The target is an Imm33-like domain-containing protein from Chromobacterium.

Target sequence: MQNSQEQIEICQKYSSEIIAPDDGEMIAIALETIGQLPIRGIRTFKQDGDNISWFFYCGDFSEAPDFFKPMHLSHLNEYLPEVMKYLCLEPGYKFMVDPYGFEDVWKEI

Starting nanobody, numbered sequentially along the chain: QLQLVESGGGLVQAGGSMRLSCAASRNINVYKVGWHRQAPGKQRELVAKIMIGITRYADSVKGRFTISRDNTKNTVYLQMNSLKVEDTAVYYCAAYDILSGQTYWGQGTQVTVSS

Backbone model:
């Protein structure tokens, strides 16, 4: 996936390095939550051959066994176009957004 | 806060089978969970991990070991078949919490494979 100008601007705005997902990387997405608000993302560090760093869900977090589903990154825009601009935020970043102007982006140590 | 307790280890003859269990003190659905092992004089190494519909195995155990989880019991299993002397090690359960970024380790269980 090539970096967009908007992805670069988001990383600059929040003092993040620009770290694109790897080719062929998968993401985790809570498909049954799409349509709820806010939209949330968590970028974790990959370890020991992990192929997922990004986790997305909407509304409330759930510990249900199948809350997250794996998805190829290439399909993400079809389900959550709103998150595409955050994809280059370095591991450790989290965000919450809504369509009414709320945006909260932070990194936890 | 998260507690992990391994069980099921012991002595087994080469070619035998053994199942390890890792009981978690609470729900671990959103954790990346795995088994590591440490043989005497060696560094701890990944054996198997499971995350969100994906499993991964060290090359040395592929086809012989199977990781699985039972989310209703907060338990992760490692089924070990066709055991070799080289599999002798302390086996550790580990869980990585995607929300906090913390990794939790169990105390380990000894597996000894005799020839």
């Amino acid at each position: 996936m090539q970096n967009s100008q908007e992805q670069i601007e988001i990383c600059q705005k929040y003092s993040s390095e620009i770290i694109a997902p790897d080719d062929g990387e998968m993401i985790a997405i809570a498909l049954e939550t799409i349509g709820q608000l806010p939209i949330r993302g968590i970028r974790t560090f990959k370890q020991d051959g992990d192929n997922i760093s990004w986790f997305f869900y909407c509304g409330d977090f759930s510990e249900a066994p199948d809350f997250f589903k794996p998805m190829h990154l290439s399909h993400l825009n079809e389900y959550l176009p709103e998150v595409m601009k955050y994809l280059c935020l370095e591991p450790g970043y989290k965000f919450m957004v809504d369509p009414y102007g709320f945006e909260d982006v932070w990194k936890e140590i | 806060q998260l507690q992990l307790v391994e069980s099921g280890g012991g002595l087994v003859q080469a070619g035998g089978s053994m199942r390890l269990s890792c009981a978690a003190s609470r729900n671990i659905n959103v954790y990346k969970v795995g088994w590591h092992r440490q043989a005497p004089g060696k560094q701890r190494e990944l054996v198997a991990k499971i995350m969100i519909g994906i499993t991964r195995y060290a090359d040395s155990v592929k086809g012989r070991f199977t990781i699985s989880r039972d989310n209703t019991k907060n338990t992760v299993y490692l089924q070990m078949n066709s055991l070799k002397v080289e599999d002798t090690a302390v086996y550790y359960c580990a869980a990585y919490d995607i929300l906090s970024g913390q990794t939790y380790w169990g105390q380990g269980t000894q597996v000894t494979v005799s020839s």

Every structure and outcome described here comes from computational prediction, not from measurement.

Q: What does R56→S do in the binder's CDR2?

A: It ranks level with the start, which remains the working design. Arginine hydrogen-bonds to the backbone of target D48 and rests against G49, while serine makes no lasting contact. Binder K49, I52 and I54 gain contacts that may offset the loss.

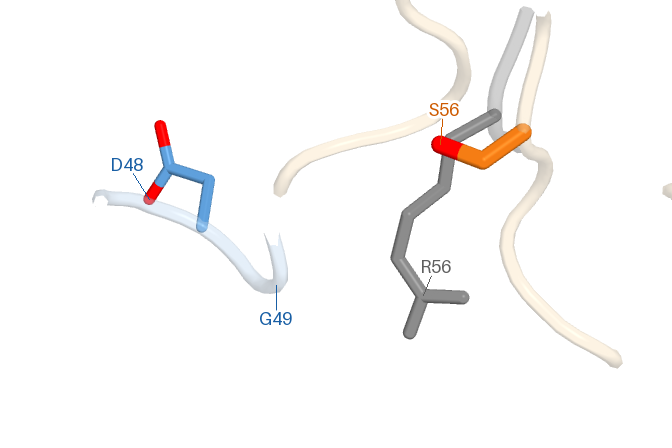
R56→S near target D48 and G49, with the old side chain gray, the new one orange and target residues blue. Each close-up shows one of several predicted models, with close polar atoms joined by dashes; some don't hold up in repeat predictions, and the text doesn't count them.

Q: What about R56→Y?

A: This candidate ranks higher and becomes the working design. Tyrosine gives up the hydrogen bond but stays against target G49, and binder framework residue L46 now meets target D48. A flat ring may suit the exposed backbone at a glycine better than a flexible or very short side chain.

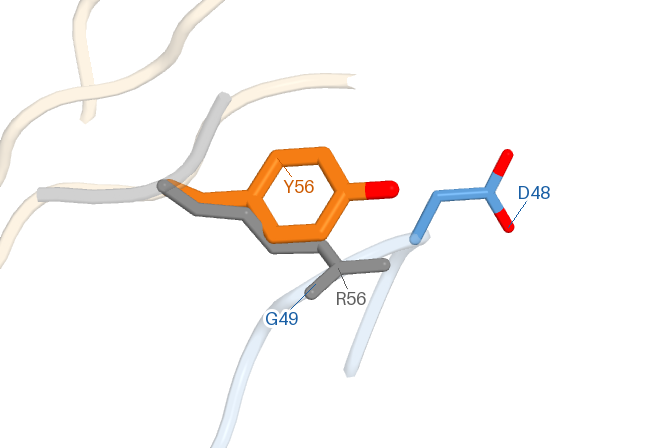
R56→Y beside target D48 and G49.

Q: How does I98→F in CDR3 fare?

A: It is computed to be unfavorable, so I98 stays. Isoleucine sits against target T44, F55 and F68. Phenylalanine keeps those aromatic partners and adds I42 and F61, but both it and binder Y96 lose T44. The larger ring may disturb the local fit despite reaching farther.

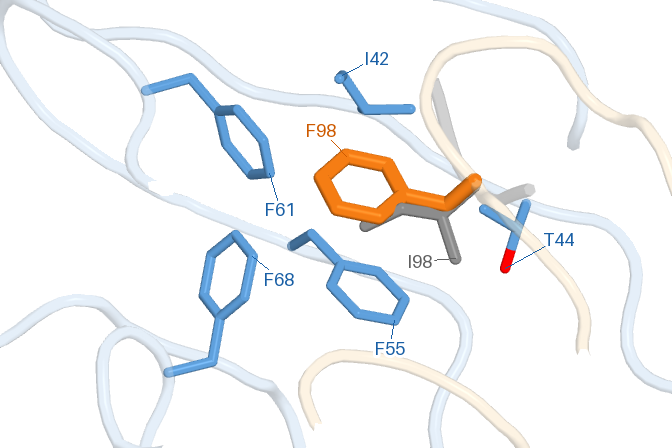
I98→F among target I42, T44, F55, F61 and F68.

Q: And G101→F, also in CDR3?

A: The substitution is predicted to be helpful and is kept. Glycine has no regular partner, whereas phenylalanine lies against target I42, T44, F45, G92, K94, E108 and I109. Binder K32 also gains target F55. The ring probably buries nonpolar surface that glycine leaves uncovered.

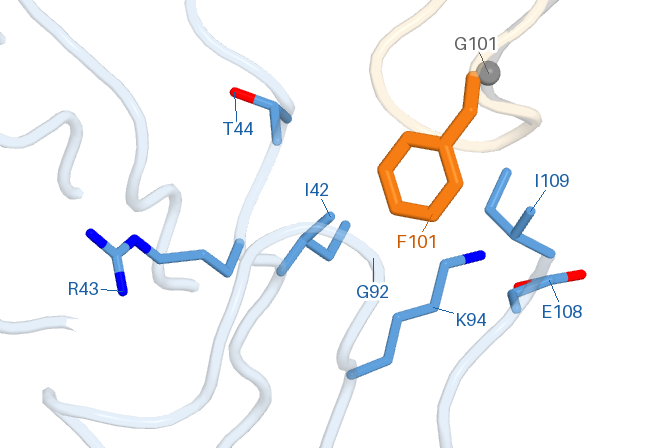
G101→F with target I42, T44, G92, K94, E108 and I109.

Q: What happens with N27→D and K32→Y together in CDR1?

A: The pair ranks far lower and is dropped. D27 loses the hydrogen bond to the backbone of target E63 and puts a negative charge beside that glutamate. Y32 still contacts target F55 and the backbone of target I52, but lacks lysine's hydrogen bond to T44 and salt bridge with D50. Repulsion, added bulk or both could be responsible.

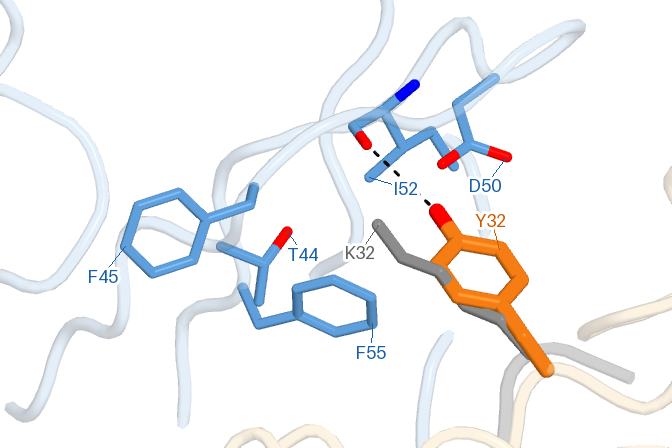
K32→Y with target T44, F45, D50, I52 and F55.

Q: How about N27→L in CDR1 with I52→R in CDR2?

A: This is predicted to be very harmful and is not kept. No reliable arrangement of the complex emerges, so the new contacts are unknown. Leucine's side chain cannot replace the hydrogen bond to target E63, and arginine brings charge to a largely nonpolar patch formed by target A28, I52, F68, K69 and P70. The two effects cannot be separated here.

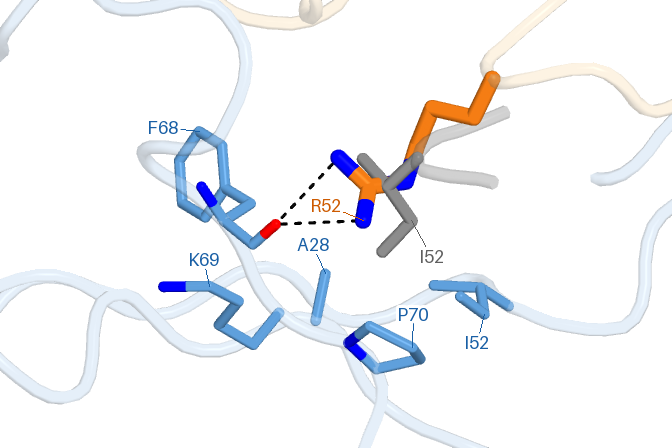
Binder I52→R with target A28, I52, F68, K69 and P70.

Q: What comes of pairing I54→Y in CDR2 with Y96→Q in CDR3?

A: The ranking hardly moves, and neither is adopted. Position 54 trades target P70 for N51. Y96 only grazes target Q47 in the working design, and glutamine similarly brushes F45 and Q47, so little seems to be at stake there.

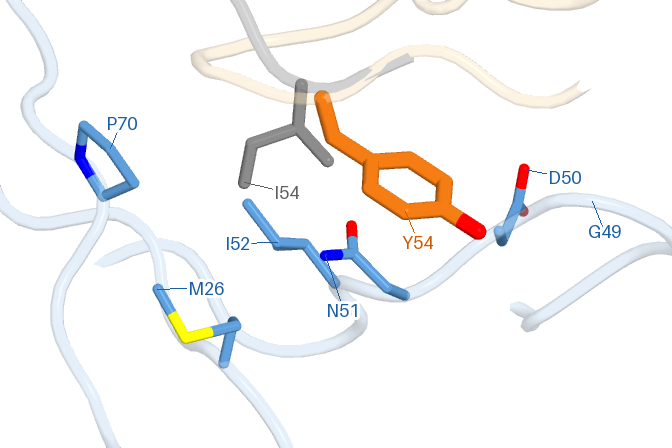
I54→Y near target M26, N51, I52 and P70.

Q: How do N27→Y and V30→I in CDR1 compare with the working design?

A: They rank lower and are set aside. Y27 still touches target E63, but positions 27 and 29 both lose their hydrogen bonds to its backbone. I30 fails to hold valine's contacts with target F61, E63 and F68. Extra bulk at either position may shift the loop.

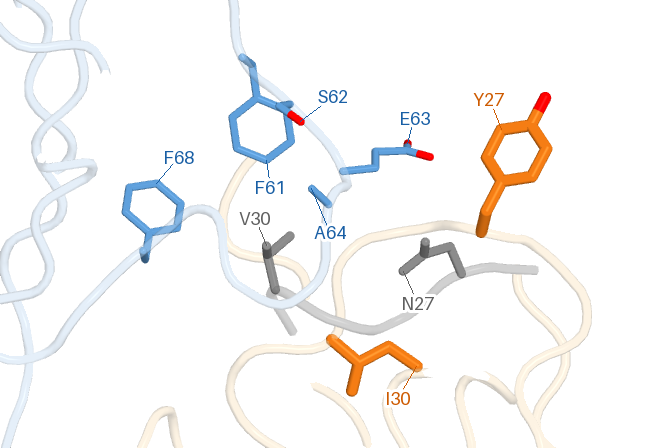
V30→I and N27→Y with target F61, E63 and F68.

Q: What does I54→A do in CDR2?

A: It is predicted to be harmless, but I54 stays. Alanine loses target P70 and only skims N51. Elsewhere, binder M51 and I98 gain contacts while N29 and K32 give some up. As with tyrosine here, the P70 contact appears dispensable.

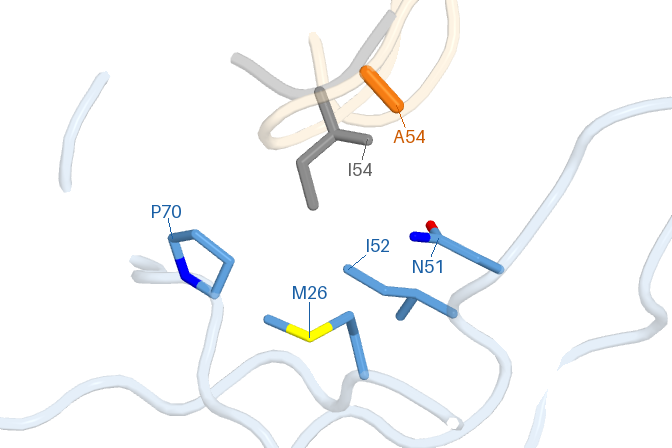
I54→A near target M26, N51, I52 and P70.

Q: What if K32→E reverses a charge in CDR1?

A: The candidate ranks about the same, and lysine is retained. Glutamate loses the links to target T44, I52 and F55, and replaces the D50 salt bridge with a close approach of like charges. The contacts do not explain why this is tolerated.

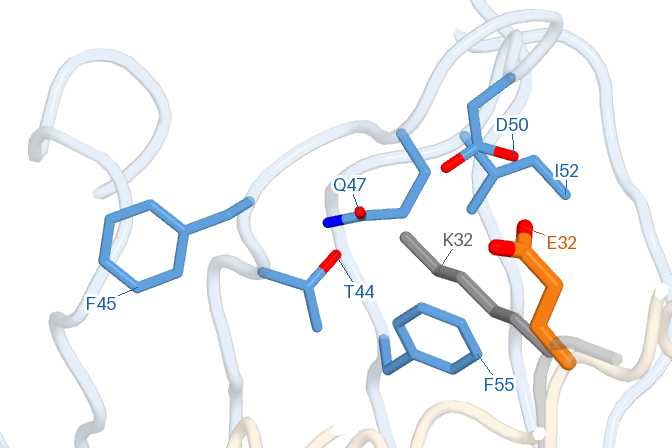
K32→E with target T44, D50, I52 and F55.

Q: What follows from V30→S in CDR1 plus M51→V in CDR2?

A: Together they are computed to be favorable, and both enter the working design. S30 keeps target F68 but releases F61 and E63. V51 settles against target I52, which methionine only brushes.

Binder H36 gains a hydrogen bond to target D48, binder K49 moves its backbone partner from target D48 to Q47, and binder Y96 meets Q47, while Y56 leaves target G49. The smaller side chains may let the nanobody reseat, though neither can be credited alone.

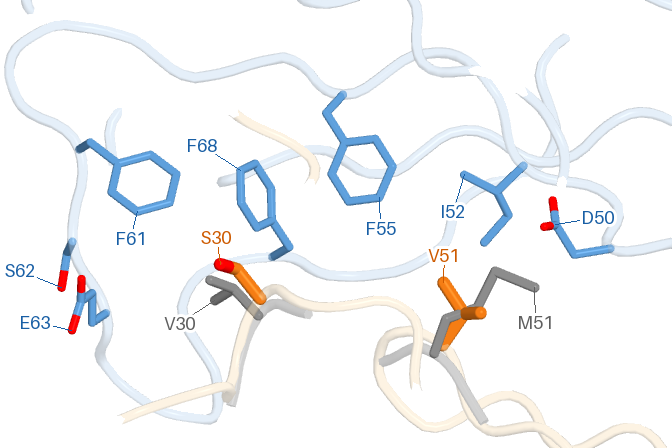
V30→S and M51→V with target D50, I52, F61, E63 and F68.

Q: Where does Y96→N in CDR3 land?

A: It comes out roughly neutral and is not adopted. Tyrosine by now leans on target T44, F45 and Q47 and hydrogen-bonds to the F45 backbone. Asparagine maintains none of this, and binder I54 loses target M26. Why these losses cost so little is unclear.

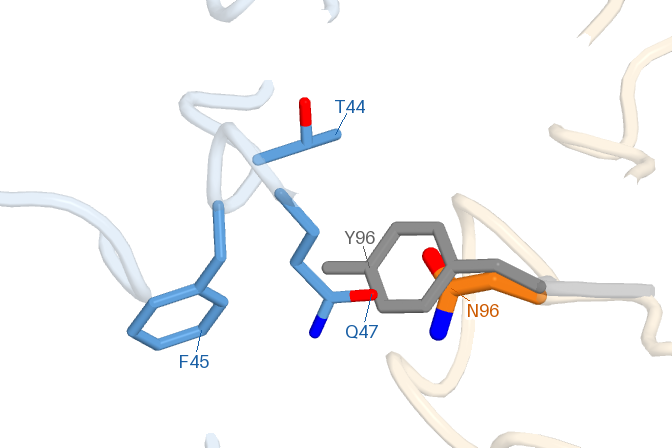
Y96→N beside target T44, F45 and Q47.

Q: What is the effect of F101→N in CDR3?

A: It ranks lower, so F101 remains. Asparagine hydrogen-bonds to the backbone of target E108 and touches I109, but abandons I42, T44, F45, G92 and K94. Binder Y96 also loses its bond to target F45. A small polar group apparently cannot replace the ring's broad coverage.

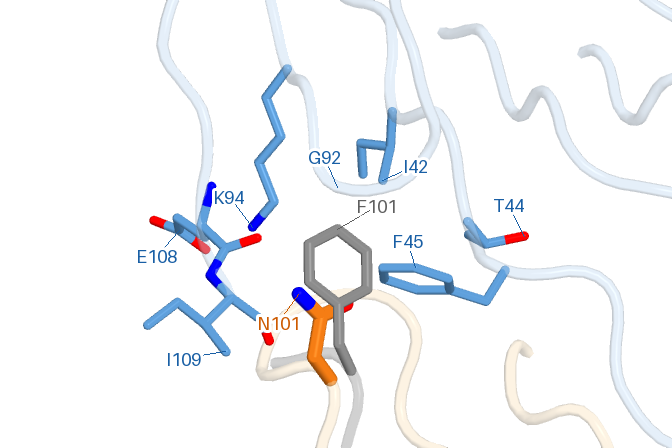
F101→N with target I42, T44, F45, G92, K94, E108 and I109.

Q: And N27→S in CDR1?

A: It is predicted to be harmless, and the working design stands. Serine hydrogen-bonds to target E63, where asparagine uses that residue's backbone. Binder S30 also bonds to E63 and shifts from target F68 to F61. Either small, neutral, polar side chain seems adequate at 27.

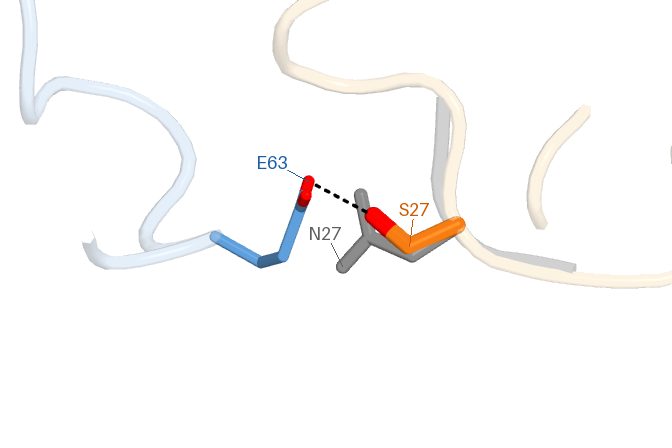
N27→S beside target E63.

Q: How does I52→G in CDR2 combine with L99→S in CDR3?

A: The combination is computed to be strongly unfavorable and is discarded. Glycine loses isoleucine's hold on target A28, I52, F68 and P70. S99 loses target F61 and the backbone hydrogen bond to K94, merely grazing K94 and E108. Binder H36 and K49 lose hydrogen bonds too, suggesting a wider shift that this pair alone cannot assign to either substitution.

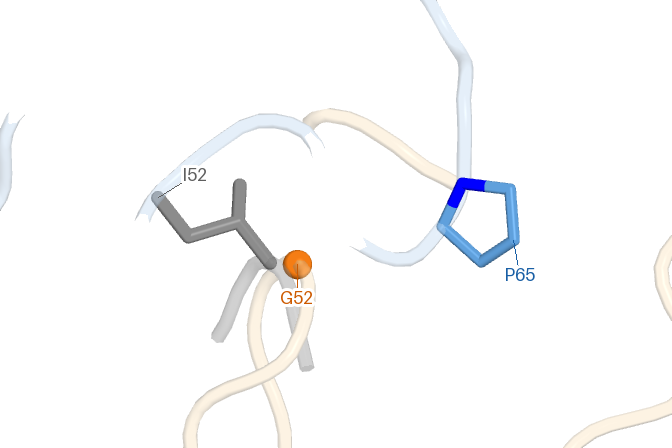
Binder I52→G with target P65, the old binder superimposed on the new pose.

Q: What about binder I52→D by itself?

A: It ranks far lower, and isoleucine stays. The prediction cannot place this nanobody with any certainty. Burying a carboxylate against target A28, I52, F68 and P70 would strip it of water, which plausibly explains the result. Every candidate that removes the hydrophobic side chain here fares very poorly.

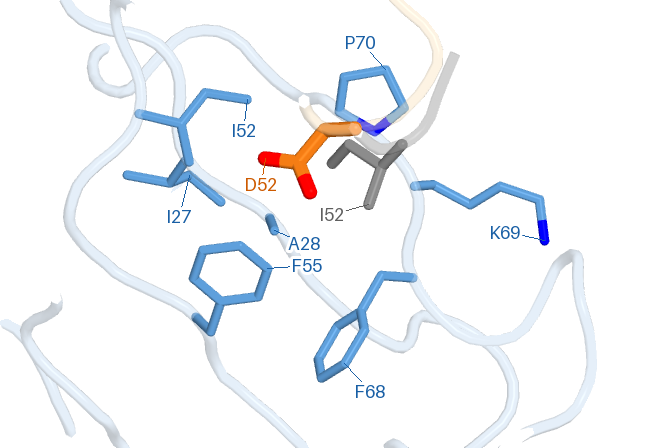
Binder I52→D overlaid on the earlier design's pose, with target A28, I52, F55, F68 and P70.

Q: How does N29→S in CDR1 turn out?

A: Its rank is essentially unchanged, and N29 is kept. Asparagine hydrogen-bonds to the backbone of target E63 and lies against P65, while serine makes only glancing contact with E63, A64 and P65. Those interactions seem to contribute little.

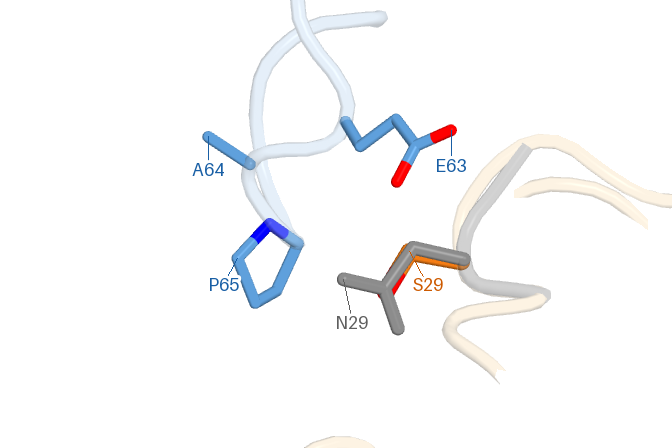
N29→S near target E63, A64 and P65.

Q: What does L99→S do alone?

A: It is predicted to be harmless, though not carried forward. The hydrogen bond to target K94 survives, as it uses the binder's backbone. Position 99 loses target F61, which binder S30 picks up. This points to I52→G as the likelier cause of the earlier pair's steep fall.

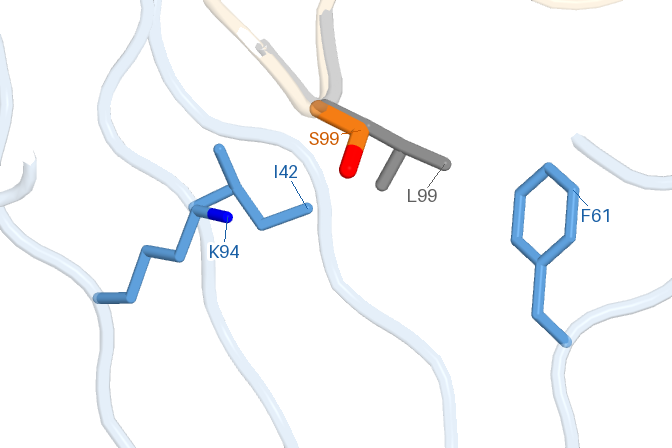
L99→S with target I42, F61 and K94.

Q: What happens with V51→W in CDR2?

A: The candidate ranks far lower, so V51 stays. Tryptophan rests on target D50 instead of target I52. Binder K49 and Y56 regain earlier contacts, but N27 and K32 lose hydrogen bonds to the backbones of target E63 and F45, and S30 trades target F68 for F61. The bulky ring probably pushes the nanobody into a poorer fit.

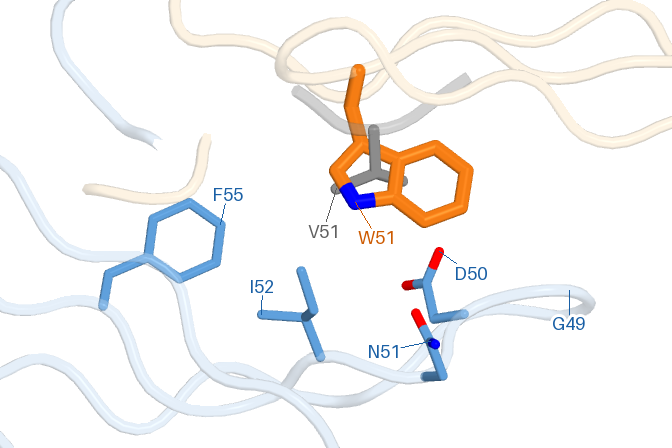
V51→W with target G49, D50, N51, I52 and F55.

The best design overall carries V30→S, M51→V, R56→Y and G101→F. It ranks far higher than the start, and its interface is predicted with confidence.

Final sequence: QLQLVESGGGLVQAGGSMRLSCAASRNINSYKVGWHRQAPGKQRELVAKIVIGITYYADSVKGRFTISRDNTKNTVYLQMNSLKVEDTAVYYCAAYDILSFQTYWGQGTQVTVSS

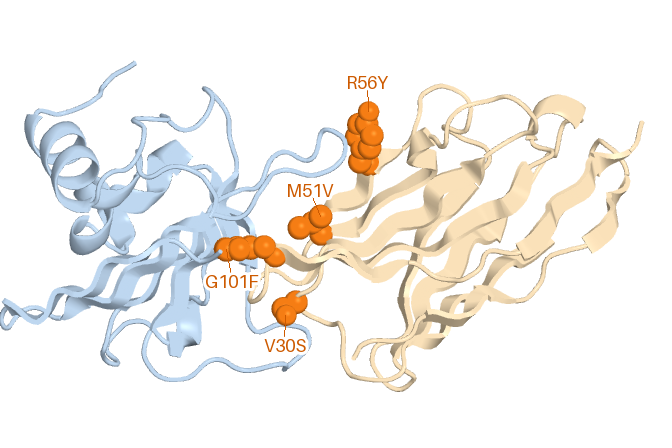
The whole final complex, with the target pale blue, the binder pale orange and side chains that differ from the start as orange spheres.

Against this target, the predictions favor well-fitted hydrophobic side chains at three binder positions: isoleucine at 52 against target A28, I52, F68 and P70; isoleucine at 98 against T44, F55 and F68; and phenylalanine at 101 across the patch around I42, F45 and K94. They also favor tyrosine at binder position 56 and the compact pairing of S30 with V51. Asparagine or serine suits position 27, while 29, 54, 96 and 99 tolerate the smaller side chains tried.

The predictions argue against aspartate at binder position 52, and probably glycine or arginine there, as well as tryptophan at 51, phenylalanine at 98 and giving up the ring at 101. The CDR1 pairs N27→D with K32→Y and N27→Y with V30→I are also disfavored, although the share of each substitution remains unresolved.